Side-chain swaps in an antibody Fv against a helix-turn-helix protein

The target is a helix-turn-helix family protein from Bacillaceae.

Target sequence: MISKRLSELRKKKKWPLQYIADQLNIAKSTYAGYESGYRQPSLEAVKELAQLFETSTDYLLGAADSPEKPDFHTIELTETAMLAHICFTIDGKPLTADDLNQMIAFIRVKREMDSTQPHHQ

Starting Fv, numbered sequentially along each chain: VH: QVQLVQSGAEVKKPGASVKVSCKAFGYTFTDYVIHWVRQAPGQGLEWVGWIDAEWGGTKYAQKFQGRVTMTRDTSISTAYMELSRLRSDDTAVYYCARVDLADEYNYADVWGQGTMVTVSS VL: DIQMTQSPSSVSASVGDRVTIACRASQDNDADANWYQQRPGKAPQLLIYATDSLQSGVPSRFSGSGSGTDFTLTINSLQPEDFATYYCQQRYNGRFTFGGGTKLEIK

This is the structural model for those sequences.
Amino acid sequence: MISKRLSELRKKKKWPLQYIADQLNIAKSTYAGYESGYRQPSLEAVKELAQLFETSTDYLLGAADSPEKPDFHTIELTETAMLAHICFTIDGKPLTADDLNQMIAFIRVKREMDSTQPHHQ
Amino acid sequence: QVQLVQSGAEVKKPGASVKVSCKAFGYTFTDYVIHWVRQAPGQGLEWVGWIDAEWGGTKYAQKFQGRVTMTRDTSISTAYMELSRLRSDDTAVYYCARVDLADEYNYADVWGQGTMVTVSS
Amino acid sequence: DIQMTQSPSSVSASVGDRVTIACRASQDNDADANWYQQRPGKAPQLLIYATDSLQSGVPSRFSGSGSGTDFTLTINSLQPEDFATYYCQQRYNGRFTFGGGTKLEIK
Repeated sequence: MISKRLSELRKKKKWPLQYIADQLNIAKSTYAGYESGYRQPSLEAVKELAQLFETSTDYLLGAADSPEKPDFHTIELTETAMLAHICFTIDGKPLTADDLNQMIAFIRVKREMDSTQPHHQ
Repeated sequence: QVQLVQSGAEVKKPGASVKVSCKAFGYTFTDYVIHWVRQAPGQGLEWVGWIDAEWGGTKYAQKFQGRVTMTRDTSISTAYMELSRLRSDDTAVYYCARVDLADEYNYADVWGQGTMVTVSS
Repeated sequence: DIQMTQSPSSVSASVGDRVTIACRASQDNDADANWYQQRPGKAPQLLIYATDSLQSGVPSRFSGSGSGTDFTLTINSLQPEDFATYYCQQRYNGRFTFGGGTKLEIK
């Protein structure tokens, strides 16, 4: 699992094996062994590789399906597939799909009202 | 000259064990992985497993788990494959082949001459 | 585990012919295929690595191609020394898997 994911990430970046080995201060053969499955990276090496590839340790270890880290700065509430894995709560109680739709509708109306109001000093 | 030289032919009875050696010449033994591949008479190539010459890690094909042990002696640049509880269908030529750990394509560029192991009652 | 299905299992051809050998992986492993030649009574020898790269000393009449699950070996203008058995092989997660072989015989 990790060996295939490392190979895919490196090829996307178009990095040579030597570059990654240099960044981790390890032999080229050691890193090549990680990608081919002949050698297992330590937990520290997995952490360093996740940082280098700008991905999560969960992705490298097979606990996540996407190489991209979750964007905790931006969640699009109208994208149903993105939200399938998220449970929103208010005061510890989960929102229904209808609750979320009403919140979206409310904000859309508010935005229209804001965009038609003149700016005041 | 780069070469792999294997031990001579063996004749064994069912239930015995055999240990085949593969001595490396002309290259840095610890930079390579040694794969073992067998070929029954008139049949194709069958992968048995590999050993990393430097750290001694191994991987075996599922079919051979529990019956095969691969070792190496870096002081004499030699890899070994031991197959136990021999059966008549273990009769085959056993090859060693090297794979450069640092090469990303991991192909077997040099093969030993083969060791015929015959298992008969 | 992956399986490599090689076709045809044998082919008869004449000196000077063009032969194409196919190899299919049971799944797409985003991996290259390697090809080996085995003459009767001899150990296998590397012919092509990384799908299309010729090993040093291999004549240019040999070529490889393919991607995904489908790989081919092509031999242009067969020579007497080319009558041998050919194996494809894929590496995946440190494991080797060989095709069943294609025996190339003189017609």

All structures here are computed rather than measured, as is every verdict on whether a swap strengthens binding, weakens it or leaves it alone.

The first round swaps S to K at position 53 of VL, in CDR-L2. Predicted affinity is essentially unchanged. Neither side chain makes a lasting contact with the target, so the added charge probably has little to act on. VH E104 loses its contact with target L17 at no evident cost, and the starting Fv remains the working design.

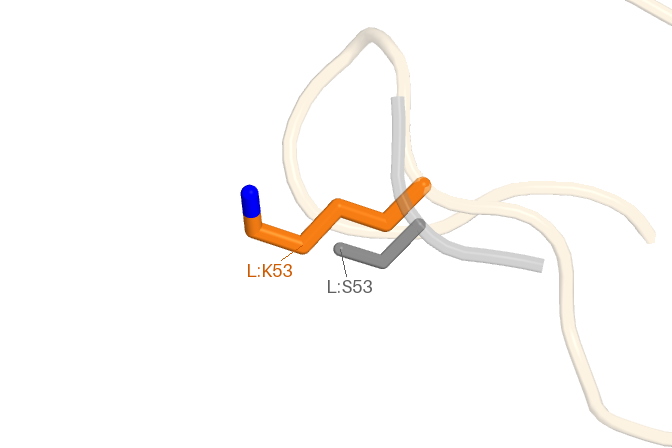
S to K at VL position 53, with the old side chain gray and the new one orange; target residues, blue in other close-ups, are too distant to be drawn. Only one of the repeated predictions is pictured each time, with dashes for its possible hydrogen bonds; the text counts only contacts that most of the models share.

Round two changes G to A at position 94 of VL, in CDR-L3, and is expected to enhance affinity. The backbone here forms a hydrogen bond with the backbone of target S36. Alanine keeps that bond and also rests against target G37 and Y38, suggesting that its methyl group fills space that glycine leaves empty. VL A94 joins the working design.

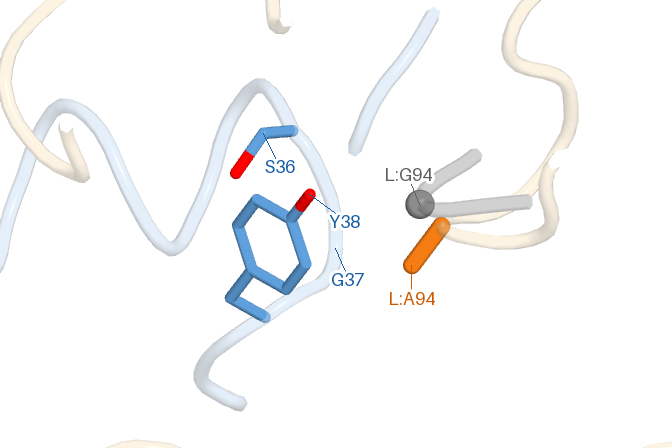
G to A at VL position 94, with target S36, G37 and Y38.

In round three, L to W at position 101 of VH, in CDR-H3, is predicted to diminish binding sharply. The leucine lies against target S29, Y38 and R39, whereas the tryptophan variant cannot be placed reliably on the target. The rigid indole may be too large for the space among these residues. Leucine stays.

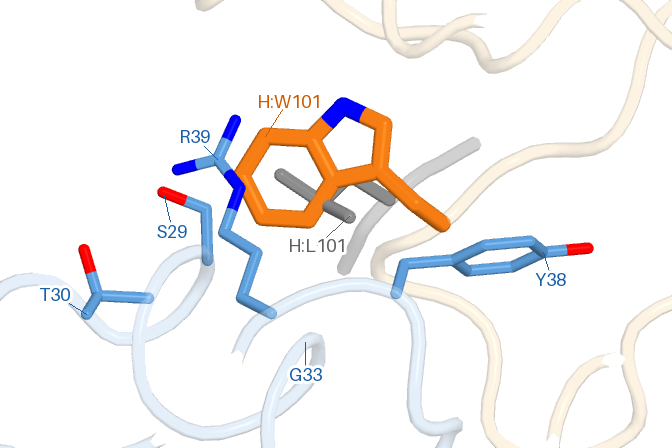
L to W at VH position 101, with target S29, T30, G33, Y38 and R39.

Round four swaps A to W at position 102 of VH, also in CDR-H3, and predicted affinity falls. Alanine touches only target S29, while tryptophan spreads across L17, K28, S29 and A32 on the target's helices. New hydrogen bonds form elsewhere too, but VH E104 loses its salt bridge to target R10, VH L101 leaves target R39, and VL R91 no longer rests on target S36. The large ring appears to shift the Fv, gaining contacts at the expense of more valuable ones. Alanine is retained.

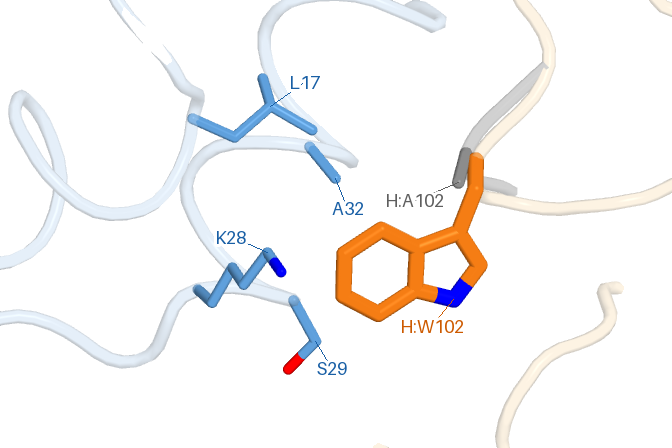
A to W at VH position 102, with the old binder laid onto the new pose beside target L17, K28, S29 and A32.

With E to K at position 104 of VH, further along CDR-H3, round five is expected to reduce affinity. Glutamate forms a salt bridge with target R10. Lysine would bring a positive charge toward that arginine, a plausible source of repulsion, although the variant's modelled position is too uncertain to confirm it. The working design keeps glutamate.

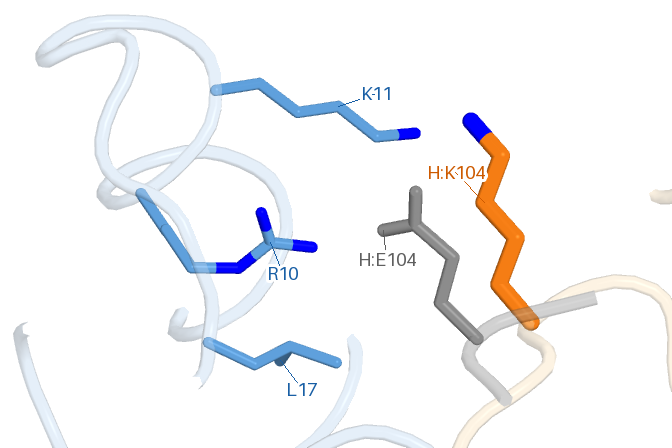
E to K at VH position 104, with target R10, K11 and L17.

Round six tries D to Q at position 52 of VH, in CDR-H2. Predicted affinity falls steeply. Aspartate makes a salt bridge with target R39, and with glutamine no dependable arrangement of the complex emerges. Glutamine is both neutral and longer, so lost charge, poor fit or both could be responsible. The swap is dropped.

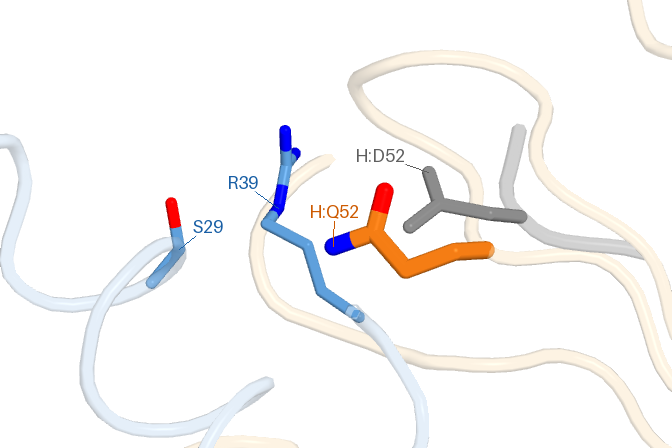
D to Q at VH position 52, with target S29 and R39.

Round seven, L to N at position 101 of VH, is predicted to diminish binding greatly. The model gives no trustworthy picture of what replaces leucine's contacts with target S29, Y38 and R39. Asparagine is fairly close to leucine in shape but polar, which suggests that hydrophobic character matters here as well as size. The working design is unchanged.

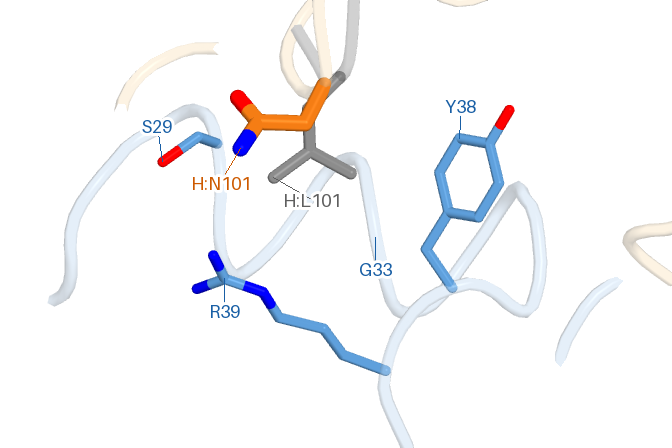
L to N at VH position 101, with target S29, G33, Y38 and R39.

In round eight, R to M at position 91 of VL, in CDR-L3, is predicted to boost binding. In the working design, arginine lies against target S36 and donates a hydrogen bond to its backbone. Methionine gives up that bond but touches both S36 and Y38. Meanwhile VH W55 reaches target T30, and VH N106 gains a hydrogen bond to target S36. A flexible, uncharged side chain may suit the surroundings of the tyrosine ring better than a charged one that is costly to bury. VL M91 is carried forward.

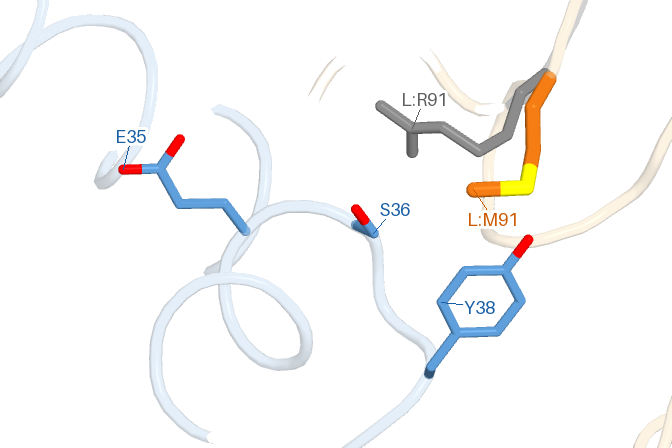
R to M at VL position 91, with target E35, S36 and Y38.

Round nine repeats L to W at position 101 of VH, now alongside VL M91, and predicted affinity again falls a long way. Leucine still meets target S29, Y38 and R39, while tryptophan leaves the complex poorly defined. The change in VL apparently makes no extra room for the ring, and leucine remains.

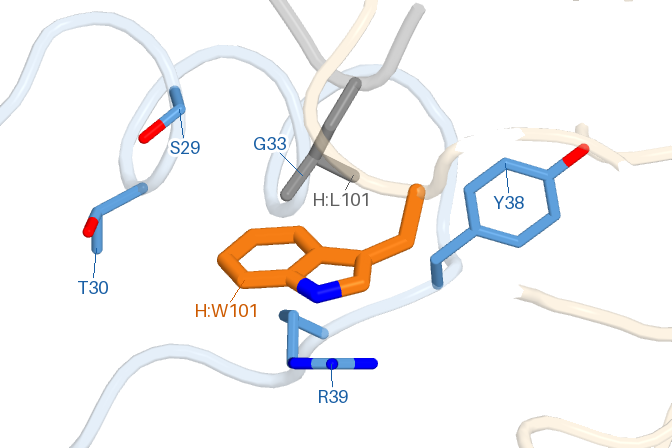
L to W at VH position 101, shown among target S29, T30, G33, Y38 and R39.

Round ten swaps V to F at position 33 of VH, in CDR-H1, and is expected to reduce affinity severely. Valine sits against target Y38, as do VH H35, W50 and V99. The phenylalanine variant has no reliable placement, but a likely explanation is that its ring overcrowds an already snug pocket. Valine is kept.

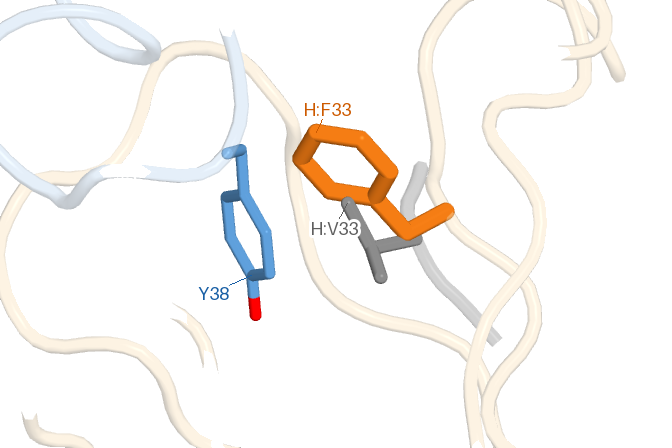
V to F at VH position 33, with target Y38.

Round eleven brings L to Q at position 101 of VH, with a large fall in predicted affinity. Glutamine still touches target S29 and even forms a hydrogen bond to R39, but leucine's packing against Y38 and R39 is gone, and VH W55 parts from target T30. The new polar bond seems a poor substitute for a fitted nonpolar surface. The swap is set aside.

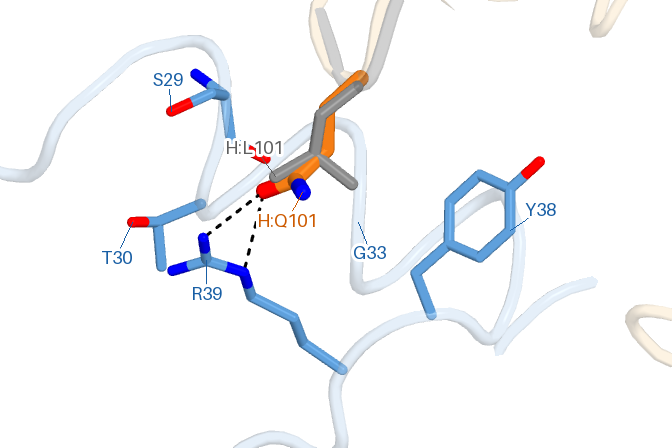
L to Q at VH position 101, with target S29, T30, G33, Y38 and R39.

In round twelve, A to S at position 94 of VL is predicted to diminish binding. By this stage alanine's steady contact is with target G37, and serine preserves it, though VH W55 loses touch with target T30. The local contacts do not explain the result; one possibility is that the hydroxyl sheds water without finding a bonding partner. Alanine stays.

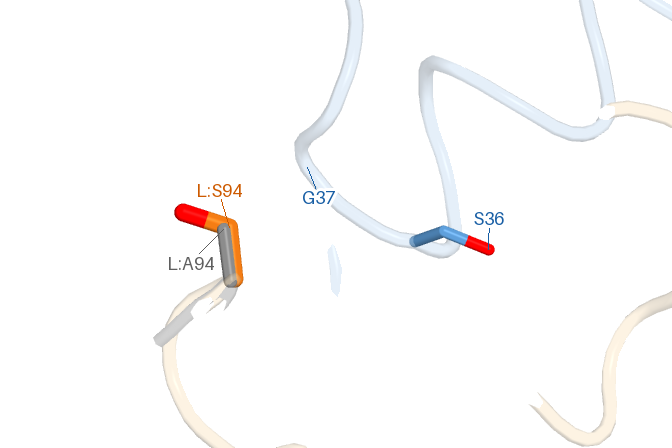
A to S at VL position 94, with target S36 and G37.

Round thirteen changes N to Q at position 106 of VH, in CDR-H3, and predicted affinity rises. Asparagine's hydrogen bond to target S36 gives way to glutamine's packing against both S36 and Y38, while VH L101 slips from target S29. The extra methylene probably supplies the reach needed to help enclose the tyrosine. As in round eight, trading a bond to target S36 for contact with Y38 accompanies a gain. VH Q106 enters the working design.

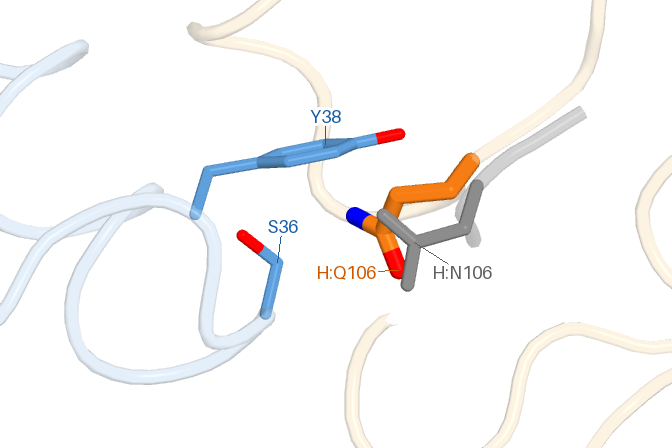
N to Q at VH position 106, with target S36 and Y38.

Round fourteen, E to G at position 54 of VH, in CDR-H2, is expected to reduce affinity. Glutamate joins VH D52 in forming salt bridges with target R39, which glycine only grazes. The contact between VH W55 and target T30 also disappears. The missing charge is the simplest explanation, though a looser loop could contribute. Glutamate is retained.

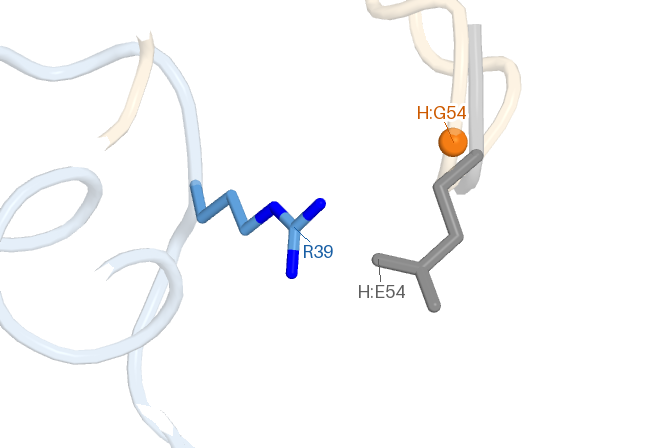
E to G at VH position 54, with target R39.

Round fifteen swaps D to Q at position 103 of VH, in CDR-H3, and predicted affinity holds about level. Both residues merely brush target L17 and A32, so this acid seems to contribute little, unlike those paired with target arginines. VH L101 regains contact with target S29 without clear benefit, and the working design keeps aspartate.

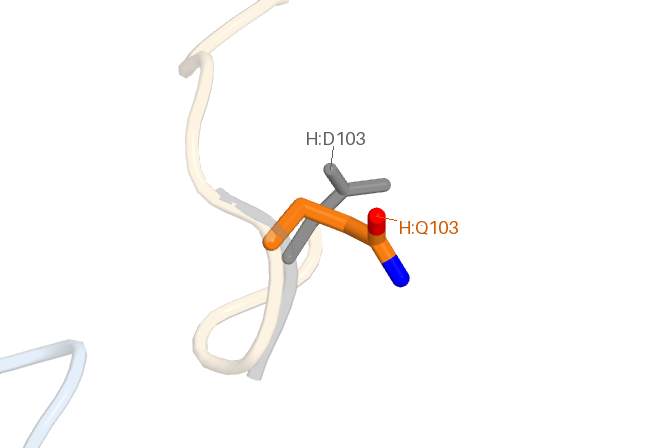
D to Q at VH position 103, with no target residue near enough to be drawn.

In round sixteen, L to D at position 101 of VH is predicted to diminish binding drastically. Leucine rests on target Y38 and R39, and with aspartate the Fv's position becomes uncertain. An acid might look like a natural partner for that arginine, but the variants at this site together point to a need for nonpolar bulk of moderate size. Leucine stays in place.

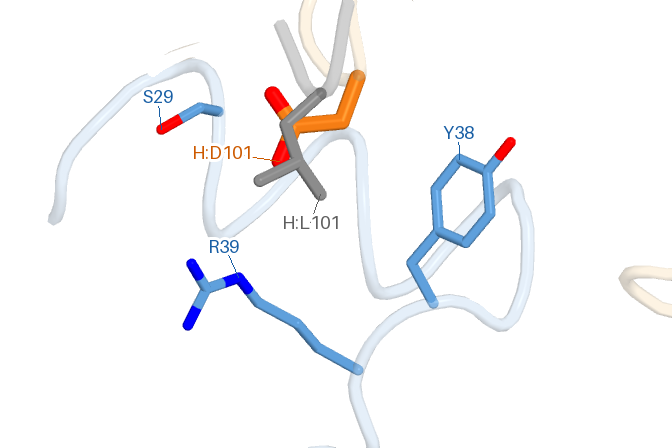
L to D at VH position 101, with target S29, Y38 and R39.

Round seventeen tries A to R at position 102 of VH and is expected to leave affinity much the same. Alanine now touches target K28 and S29, and arginine keeps only the contact with S29. Its flexible chain can perhaps turn toward solvent in a way that the rigid tryptophan of round four cannot. The swap is not adopted.

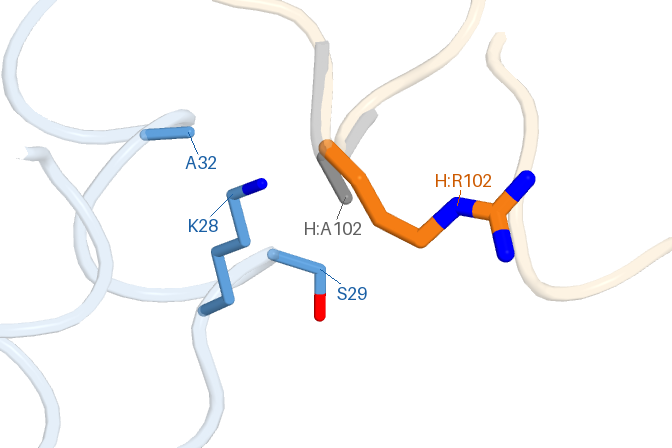
A to R at VH position 102, with target K28, S29 and A32.

The best design overall is the working design from round thirteen, which combines G to A at position 94 of VL, R to M at position 91 of VL and N to Q at position 106 of VH. Its predicted binding is far better than that of the starting Fv, and its interface is modelled with confidence.

Final sequence: VH: QVQLVQSGAEVKKPGASVKVSCKAFGYTFTDYVIHWVRQAPGQGLEWVGWIDAEWGGTKYAQKFQGRVTMTRDTSISTAYMELSRLRSDDTAVYYCARVDLADEYQYADVWGQGTMVTVSS VL: DIQMTQSPSSVSASVGDRVTIACRASQDNDADANWYQQRPGKAPQLLIYATDSLQSGVPSRFSGSGSGTDFTLTINSLQPEDFATYYCQQMYNARFTFGGGTKLEIK

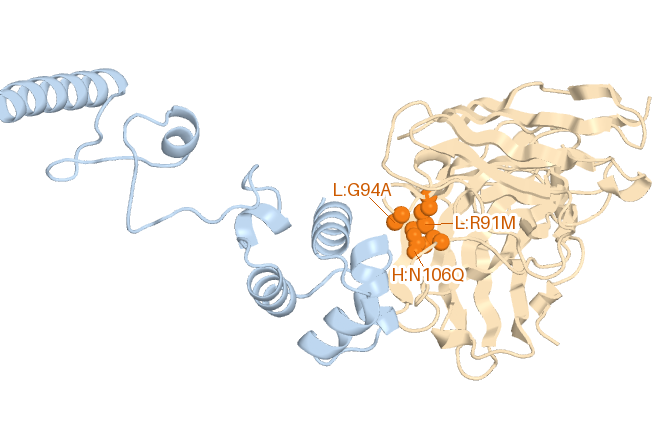
The whole final complex, with the target pale blue, the binder pale orange and the side chains that differ from the start as orange spheres.

The predictions favor a binder that fits closely around the target loop bearing Y38 and R39. Target Y38 is enclosed by VH V33, H35, W50, V99, L101 and Q106 together with VL M91, with the histidine also supplying a hydrogen bond. Around this ring, the preferred side chains are a compact valine at VH 33, a medium-sized hydrophobic leucine at VH 101, and uncharged chains long enough to reach it, glutamine at VH 106 and methionine at VL 91. Beside target G37, alanine at VL 94 is favored over glycine or serine. Acids are favored where they have a partner: VH D52 and E54 for target R39, against which VH W55 also lies, and VH E104 for target R10.

The same predictions argue against large aromatic rings at VH 33, 101 and 102, against polar or acidic residues at VH 101, and against removing or reversing the charge of the paired acids. VL 53 and VH 103, which have little or no contact with the target, tolerate the swaps tried, as VH 102 tolerates arginine, but none of these offers a predicted gain.